The target was the HigA family addiction module antidote protein of Pararobbsia silviterrae.

Target sequence: MANSEFIHPGVIVRQHCLERFNLSVTEAAAALGVSRQALTNLLGGKASISPEMALRLDKAFGGGAETWLQRQLLHDLAKARLRLNELNGVRMVTEQQSSLF

Starting nanobody, numbered sequentially along its chain: DVQLVESGGGLVQPGGSLRLSCAASGDILSIEEMGWYRQAPGKQRELVATIFINGLKLYADSVKGRFTISRDNAKNTVYLQMNSLRPEDTAVYYCNALLKSRSEPPRFYWGQGTLVTVSS

Computed backbone of the complex, before any changes:
């Protein structure tokens, strides 16, 4: 089995934000201005980092909103690539060749 | 065990250049990103630059156009070329990597830091 799955960004939020600042889930959710359940879902990998959440993470904990979104993108794309065979029926669209010479 | 070892810090005059290197070693399965953070006295650690496995590079606004991040995948090494250095670039620079190892759950790893001082 290929072990190519990218790390879910929730792992990074737990380590870089909660553990770094010694925060409980309740305290970190308060800092982010979100419900405890919303943060729990993100930490457990059940929710994605939206652009708004990326801005909240950046404002509360730093690291850059674009960086948070890039981590989410890489995770999502890696997950989609594991289902590569489900993209059958997709064809390359080619440009019509020009004979201007 | 995974280790990150930085080198290249030092004292340099304003307008000067330095190149930092950081090599990751150990039983590494994959590295999803490598980058550089810095911490000046009395300030929080801040992102300087990061490079992702897909080649995308992100920079802090304060260093865009002056710093360049690059990576040698064969050596698991990241570099930071720092040009046009200013006194406000003075900080301890930390290498970091987000990686999977055989011996530990996936996590951030950090180097010990290398001091960059920009002073006349």
């Amino acid at each position: 089995m290929a072990n190519s799955e990218f790390i879910h960004p929730g792992v990074i939020v737990r380590q870089h934000c909660l553990e770094r600042f010694n925060l409980s889930v309740t305290e970190a959710a308060a800092a982010l201005g979100v419900s405890r359940q919303a943060l729990t879902n993100l930490l457990g990998g059940k929710a994605s980092i939206s652009p708004e959440m990326a801005l909240r993470l950046d404002k509360a904990f730093g690291g850059g909103a674009e960086t948070w979104l890039q981590r989410q993108l890489l995770h999502d794309l890696a997950k989609a690539r594991l289902r590569l065979n489900e993209l059958n029926g997709v064809r390359m669209v080619t440009e019509q060749q020009s004979s201007l010479f | 065990d995974v280790q990150l070892v930085e080198s290249g810090g030092g004292l340099v005059q304003p307008g000067g250049s330095l190149r930092l290197s950081c090599a990751a070693s150990g039983d590494i399965l994959s590295i999803e990103e490598m980058g550089w953070y810095r911490q000046a006295p009395g300030k929080q650690r801040e992102l300087v630059a990061t490079i992702f496995i897909n080649g995308l590079k992100l920079y802090a606004d304060s260093v865009k156009g002056r710093f360049t991040i690059s990576r040698d995948n064969a050596k698991n090494t990241v570099y930071l070329q720092m040009n046009s250095l200013r006194p406000e670039d003075t900080a301890v620079y930390y290498c970091n990597a987000l990686l999977k190892s055989r011996s530990e759950p996936p996590r951030f790893y950090w180097g010990q830091g290398t001091l960059v001082t920009v002073s006349s």

All structures and effects on binding were computed, and none was measured.

The first design carried K100R+R107Y in the binder's CDR3. K100 had hydrogen-bonded to the backbone of target E5 and rested against target I7, while R107 only grazed target I7 and Q15. The variant was predicted to bind about as well as the starting nanobody, which remained the reference, the design to beat. Y107 settled against target Q15, but R100 touched E5 without the hydrogen bond, and binder E32 lost its bond to the I7 backbone. Gains and losses may have cancelled.

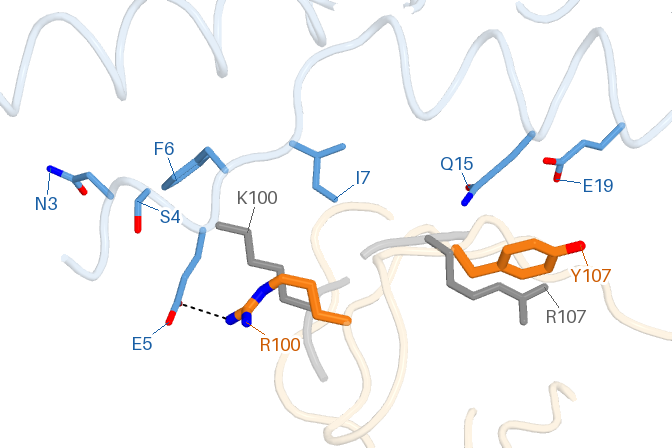
K100R+R107Y near target E5, I7 and Q15, with old side chains in gray, new ones in orange and target residues in blue. These views use one predicted model apiece and draw its polar contacts as dashes; a bond that most other predictions lack is treated as absent in the text.

R107G+F108L changed the same arginine and its neighbor F108, which lay against target I12, H16 and R71 and made a backbone hydrogen bond to Q15. The computed effect on binding was strongly favorable, and this design became the reference. L108 kept all those contacts except R71, G107 still only brushed the target, and binder P106 gained a backbone hydrogen bond to target Q15. Glycine permits unusual backbone angles, so the slimmer loop may have fitted more closely, although either mutation could have been responsible.

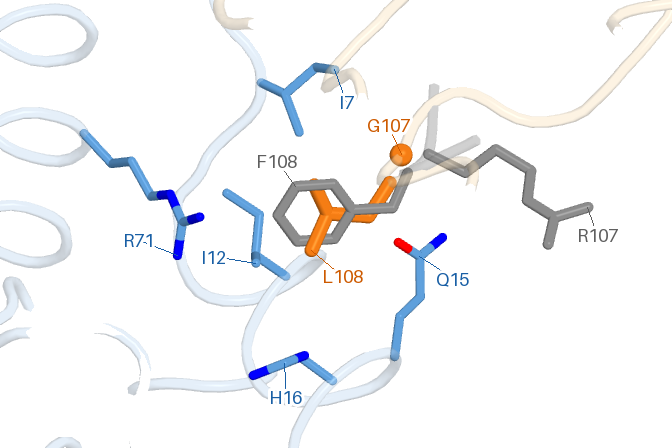
R107G+F108L beside target I7, I12, Q15, H16 and R71.

F52N+L108D replaced a CDR2 ring that covered target T67, Q70 and L74, along with the leucine against target I12 and H16. Predicted binding strength was far lower than for the reference. The binder could not be placed reliably, so its new contacts were unknown. Both mutations took nonpolar surface away from target helices, and burying a charged aspartate beside I12 would probably be costly.

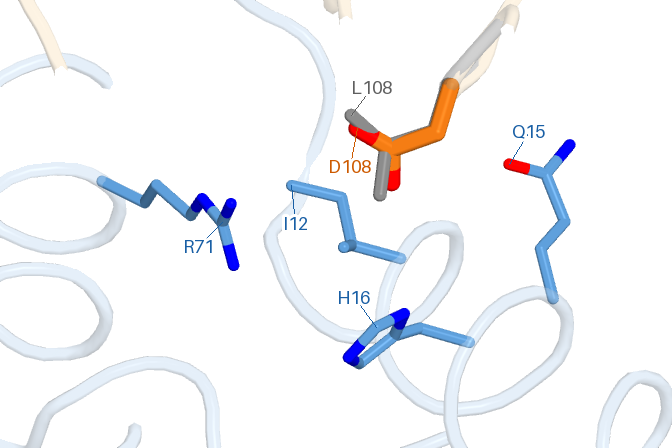
L108D overlaid on the reference pose, near target I12, Q15, H16 and R71.

In G107N+L108Y, the glycine had skimmed target I7 and Q15, and the leucine had met I12 and H16. With these mutations, affinity was expected to fall sharply. No dependable binding geometry emerged. Asparagine may have restricted the loop, or tyrosine may have been too bulky or polar for a site that had accommodated phenylalanine.

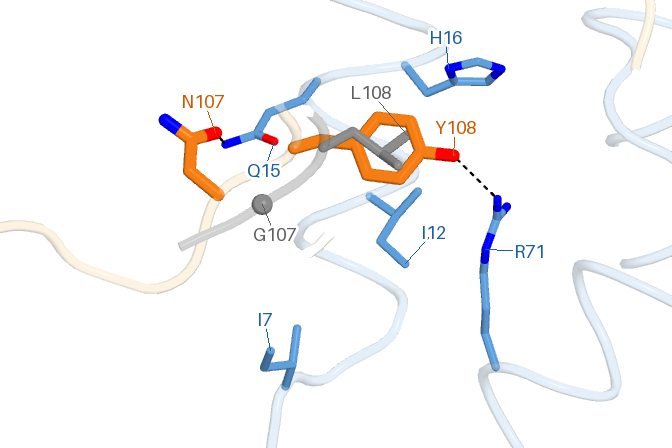
G107N+L108Y with target I7, I12, Q15, H16 and R71.

T50V+P106R altered a CDR2 threonine at the edge of target T67 and the CDR3 proline that contacted target I7 and bonded to Q15. The variant was predicted to bind less well than the reference. V50 remained peripheral, and R106 kept the I7 contact but not the hydrogen bond. Binder L108 left target I12, although binder Y37 reached target H16. These changes suggested that CDR3 sat less snugly on the helix.

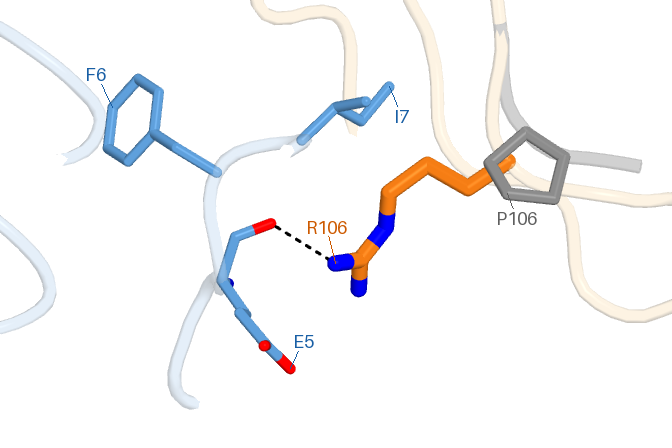
P106R next to target E5, F6 and I7.

E32Y+K57I paired an interface position with one that had no lasting target contact. E32, in CDR1, had lain against target F6 and I7 and hydrogen-bonded to the I7 backbone. The modelled effect on binding was severely detrimental. Y32 still touched both residues but bonded to the backbone of target E5 instead. The binder shifted, and its K100 lost hold of E5 and I7. The larger ring plausibly displaced that lysine, though a contribution from K57I in CDR2 could not be excluded.

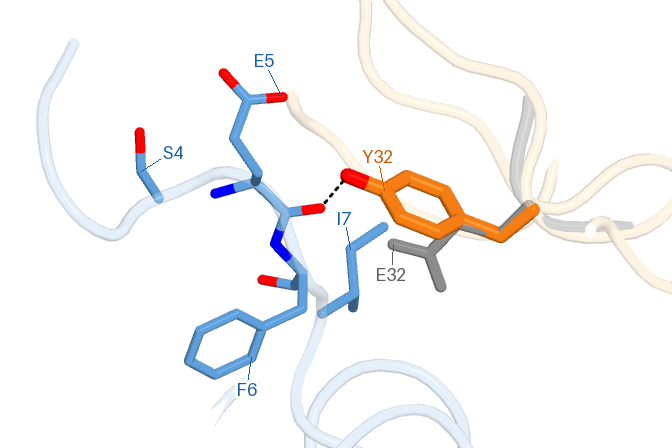
E32Y alongside target S4, E5, F6 and I7.

L29Y+G107R changed a CDR1 leucine with no persistent target contact and the glycine lying lightly against target I7 and Q15. Computed binding strength was far below that of the reference. Y29 reached target N3, but R107 only grazed Q15, and binder L108 lost target I12. Restoring arginine may have disturbed the fit of CDR3 by more than a contact near the target's terminus could repay.

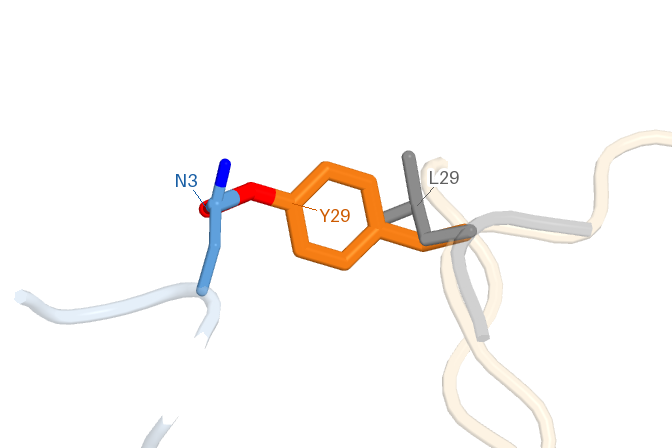
L29Y with target N3.

L98V+K100Q modified two CDR3 residues: L98 touched target I7 and I12, and K100 touched I7 and bonded to the E5 backbone. Affinity was predicted to rise, and both mutations were carried forward in a new reference. Q100 preserved the lysine's interactions, V98 retained only I12, and binder L108 lost its own I12 contact. The contacts alone did not explain the gain. Glutamine may have supplied the same hydrogen bond without the cost of partly burying a charge.

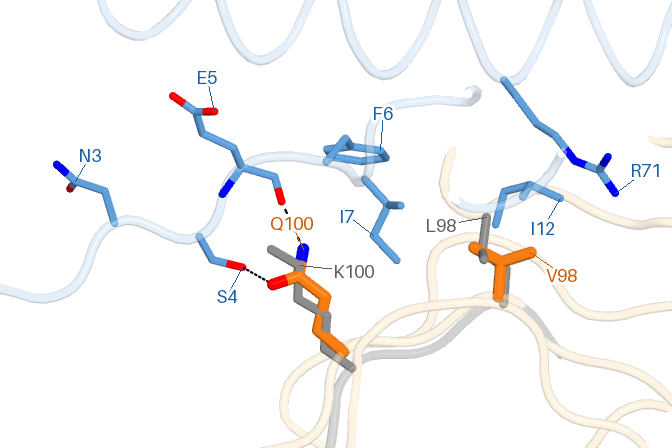
L98V+K100Q near target E5, F6, I7 and I12.

In L56I+P106A, the CDR2 leucine had rested on target Q70, while the proline had met target I7 and bonded through its backbone to Q15. The variant was predicted to bind about as well as the reference, which was retained. I56 and A106 reproduced all these interactions. The proline ring therefore seemed dispensable when a small residue took its place.

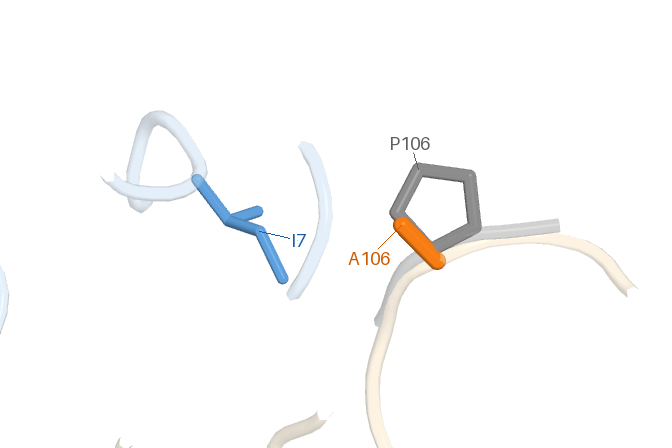
P106A beside target I7.

S30I+L56I combined the same exchange at the leucine on target Q70 with a mutation of a CDR1 serine that had no stable target contact. The predicted effect on binding was favorable, and the design became the reference. I30 packed against target F6, I56 stayed on Q70, and binder I53 gained target L74. Since L56I had also appeared in a neutral design, the added nonpolar contact with F6 was the likelier cause, though neither mutation was tested alone.

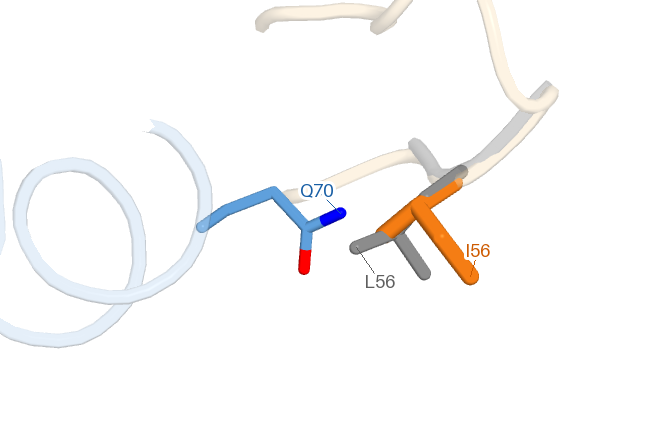
L56I beside target Q70.

Q100R+G107R placed two arginines in CDR3. Q100 had bonded to the backbone of target E5 and touched I7, and G107 had brushed target I7, V11, I12 and Q15. Modelled binding strength was lower than for the reference. R100 kept the glutamine's interactions, R107 stayed marginal, and binder L108 even regained target I12, so the contacts offered no clear explanation. Added charge or reduced backbone freedom might have mattered.

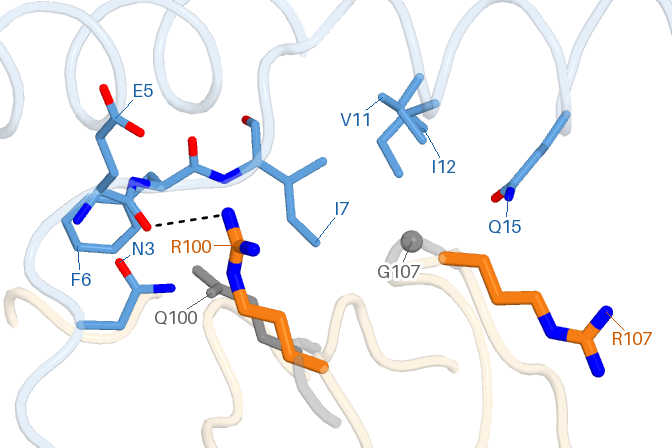
Q100R+G107R with target E5, I7, V11, I12 and Q15.

N54I+L108T replaced a CDR2 asparagine lying on target L74 and the leucine that touched target H16 and bonded to Q15. With this pair, affinity was expected to fall. I54 only skimmed target Q70 and L74, while T108 kept the backbone bond and exchanged H16 for I12. Binder Y37 gained a hydrogen bond to target R71, and binder F52 also reached that arginine, but these apparently did not offset the looser packing at L74 and H16.

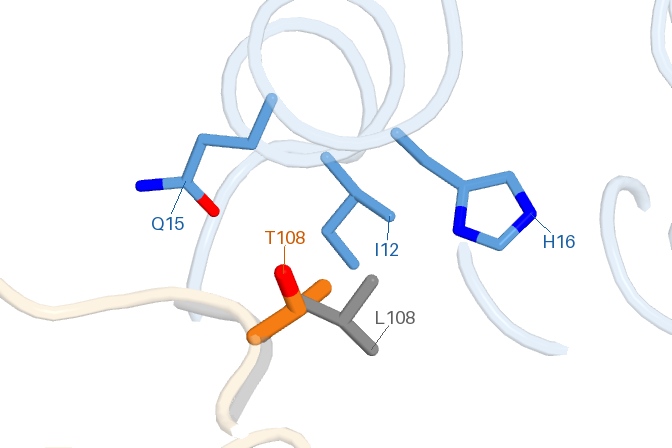
L108T near target I12, Q15 and H16.

L58V+G107N shortened the CDR2 leucine against target E66 and T67 and enlarged the glycine bordering target I7, V11, I12 and Q15. The variant was predicted to bind more weakly than the reference. V58 scarcely reached its former partners, and N107 grazed only I7 and Q15. Binder V98 moved from target I12 to I7, binder Q100 and Y37 lost their packing on target I7 and G63 respectively, and binder Q44 met target F21. Both shorter reach and a rearranged CDR3 could have contributed.

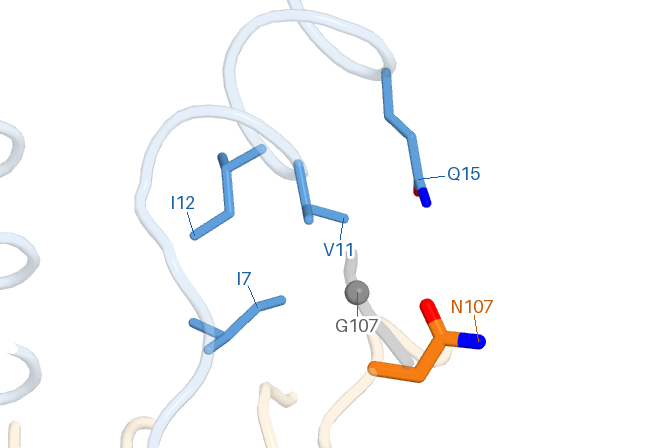
G107N among target I7, V11, I12 and Q15.

N54D+P106L changed the asparagine on target L74 and the proline that engaged target I7 and Q15. The computed effect on binding was strongly detrimental, and the modelled complex was too uncertain to assign contacts. A charge beside nonpolar L74 may have been unfavorable, and leucine may have crowded a position where alanine had been tolerated.

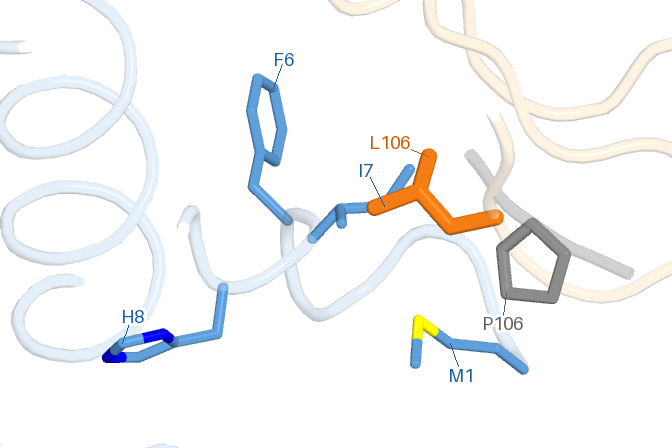
P106L superimposed on the reference pose, near target F6, I7 and H8.

In I56D+G107N, the isoleucine had lain against target Q70 and the glycine had lightly touched target I7, V11, I12 and Q15. Predicted binding strength was far lower than for the reference, with no trustworthy placement of the binder. Aspartate probably could not reproduce the packing that leucine and isoleucine both provided, but G107N had already featured in two weaker designs and could have shared the blame.

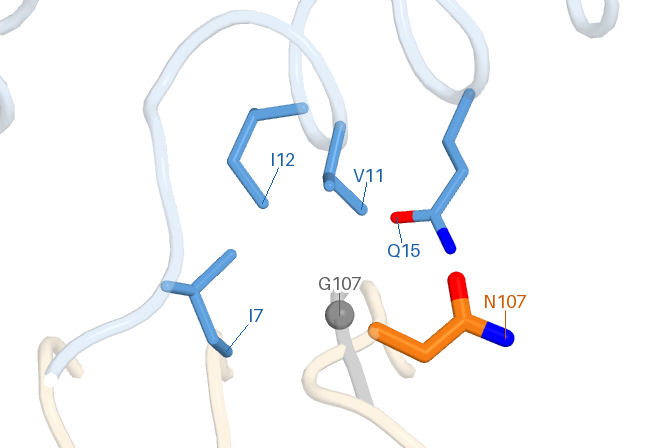
G107N overlaid on the reference pose, beside target I7, V11, I12 and Q15.

F52L+G107A exchanged the ring spanning target T67, Q70 and L74 for leucine and added a methyl group to the glycine near target I7 and Q15. Affinity was expected to drop steeply. The prediction gave no reliable arrangement of the two proteins. Leucine may have covered the helix less fully than a flat ring, or even alanine may have been too much at position 107.

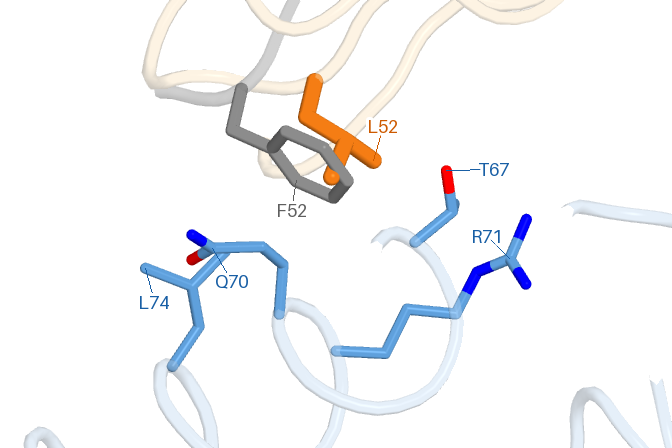
F52L with target T67, Q70, R71 and L74.

E33D+L99D shortened the CDR1 glutamate that formed a salt bridge with target R71 and replaced a CDR3 leucine that grazed target I7. The variant was predicted to bind far less well than the reference. D33 kept the salt bridge, and D99 remained marginal. However, binder E32 gave up its packing and hydrogen bond at target I7 and met L74, while binder I30 left target F6. Binder F52 and Q100 gained target R71 and F6 respectively. The shorter bridge or the new charge may have drawn CDR1 out of position.

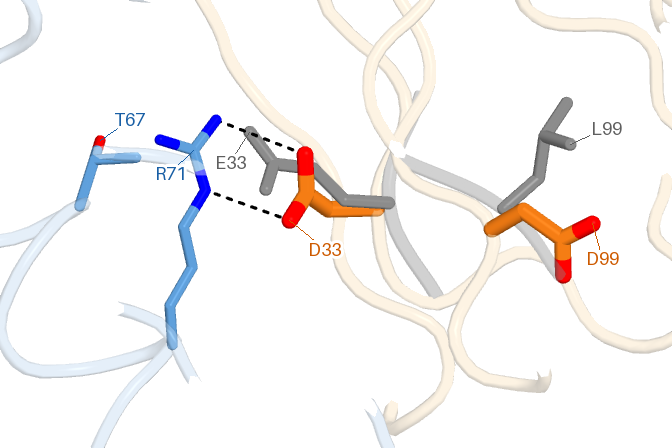
E33D+L99D near target T67 and R71.

The best design overall thus carried S30I+L56I+L98V+K100Q+R107G+F108L. It was predicted to bind far better than the starting nanobody, and its interface was modelled with confidence.

Final sequence: DVQLVESGGGLVQPGGSLRLSCAASGDILIIEEMGWYRQAPGKQRELVATIFINGIKLYADSVKGRFTISRDNAKNTVYLQMNSLRPEDTAVYYCNAVLQSRSEPPGLYWGQGTLVTVSS

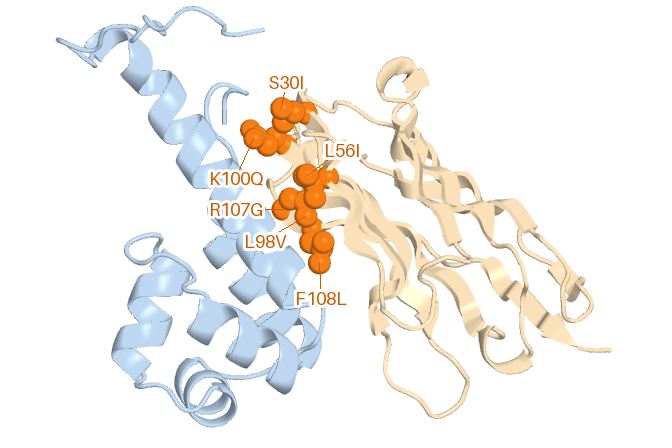
The final complex, with the target in pale blue, the binder in pale orange and the mutated side chains as orange spheres.

For this target, the predictions favored a binder that engaged three regions. On the target's N-terminal loop, they favored nonpolar binder residues I30 and I53 against F6, with binder E32 and Q100 hydrogen-bonding to the backbone of I7 and E5. On the target helix bearing I12, Q15 and H16, they favored a compact CDR3, with valine at 98, proline or alanine at 106, glycine at 107, leucine at 108, and backbone hydrogen bonds to Q15. On the target helix from E66 to L74, they favored an aromatic ring at binder position 52, neutral asparagine at 54, aliphatic side chains as large as leucine at 56 and 58, and glutamate at 33 paired with target R71. Framework residues Y37 and L47 of the binder covered nearby target G63.

The predictions disfavored designs that replaced binder G107, put bulky residues at 32 or 106, removed the ring at 52, made 108 polar, or introduced aspartate at the interface. Because mutations always came in pairs, each preference remained an inference, with glycine at 107 the most consistently supported.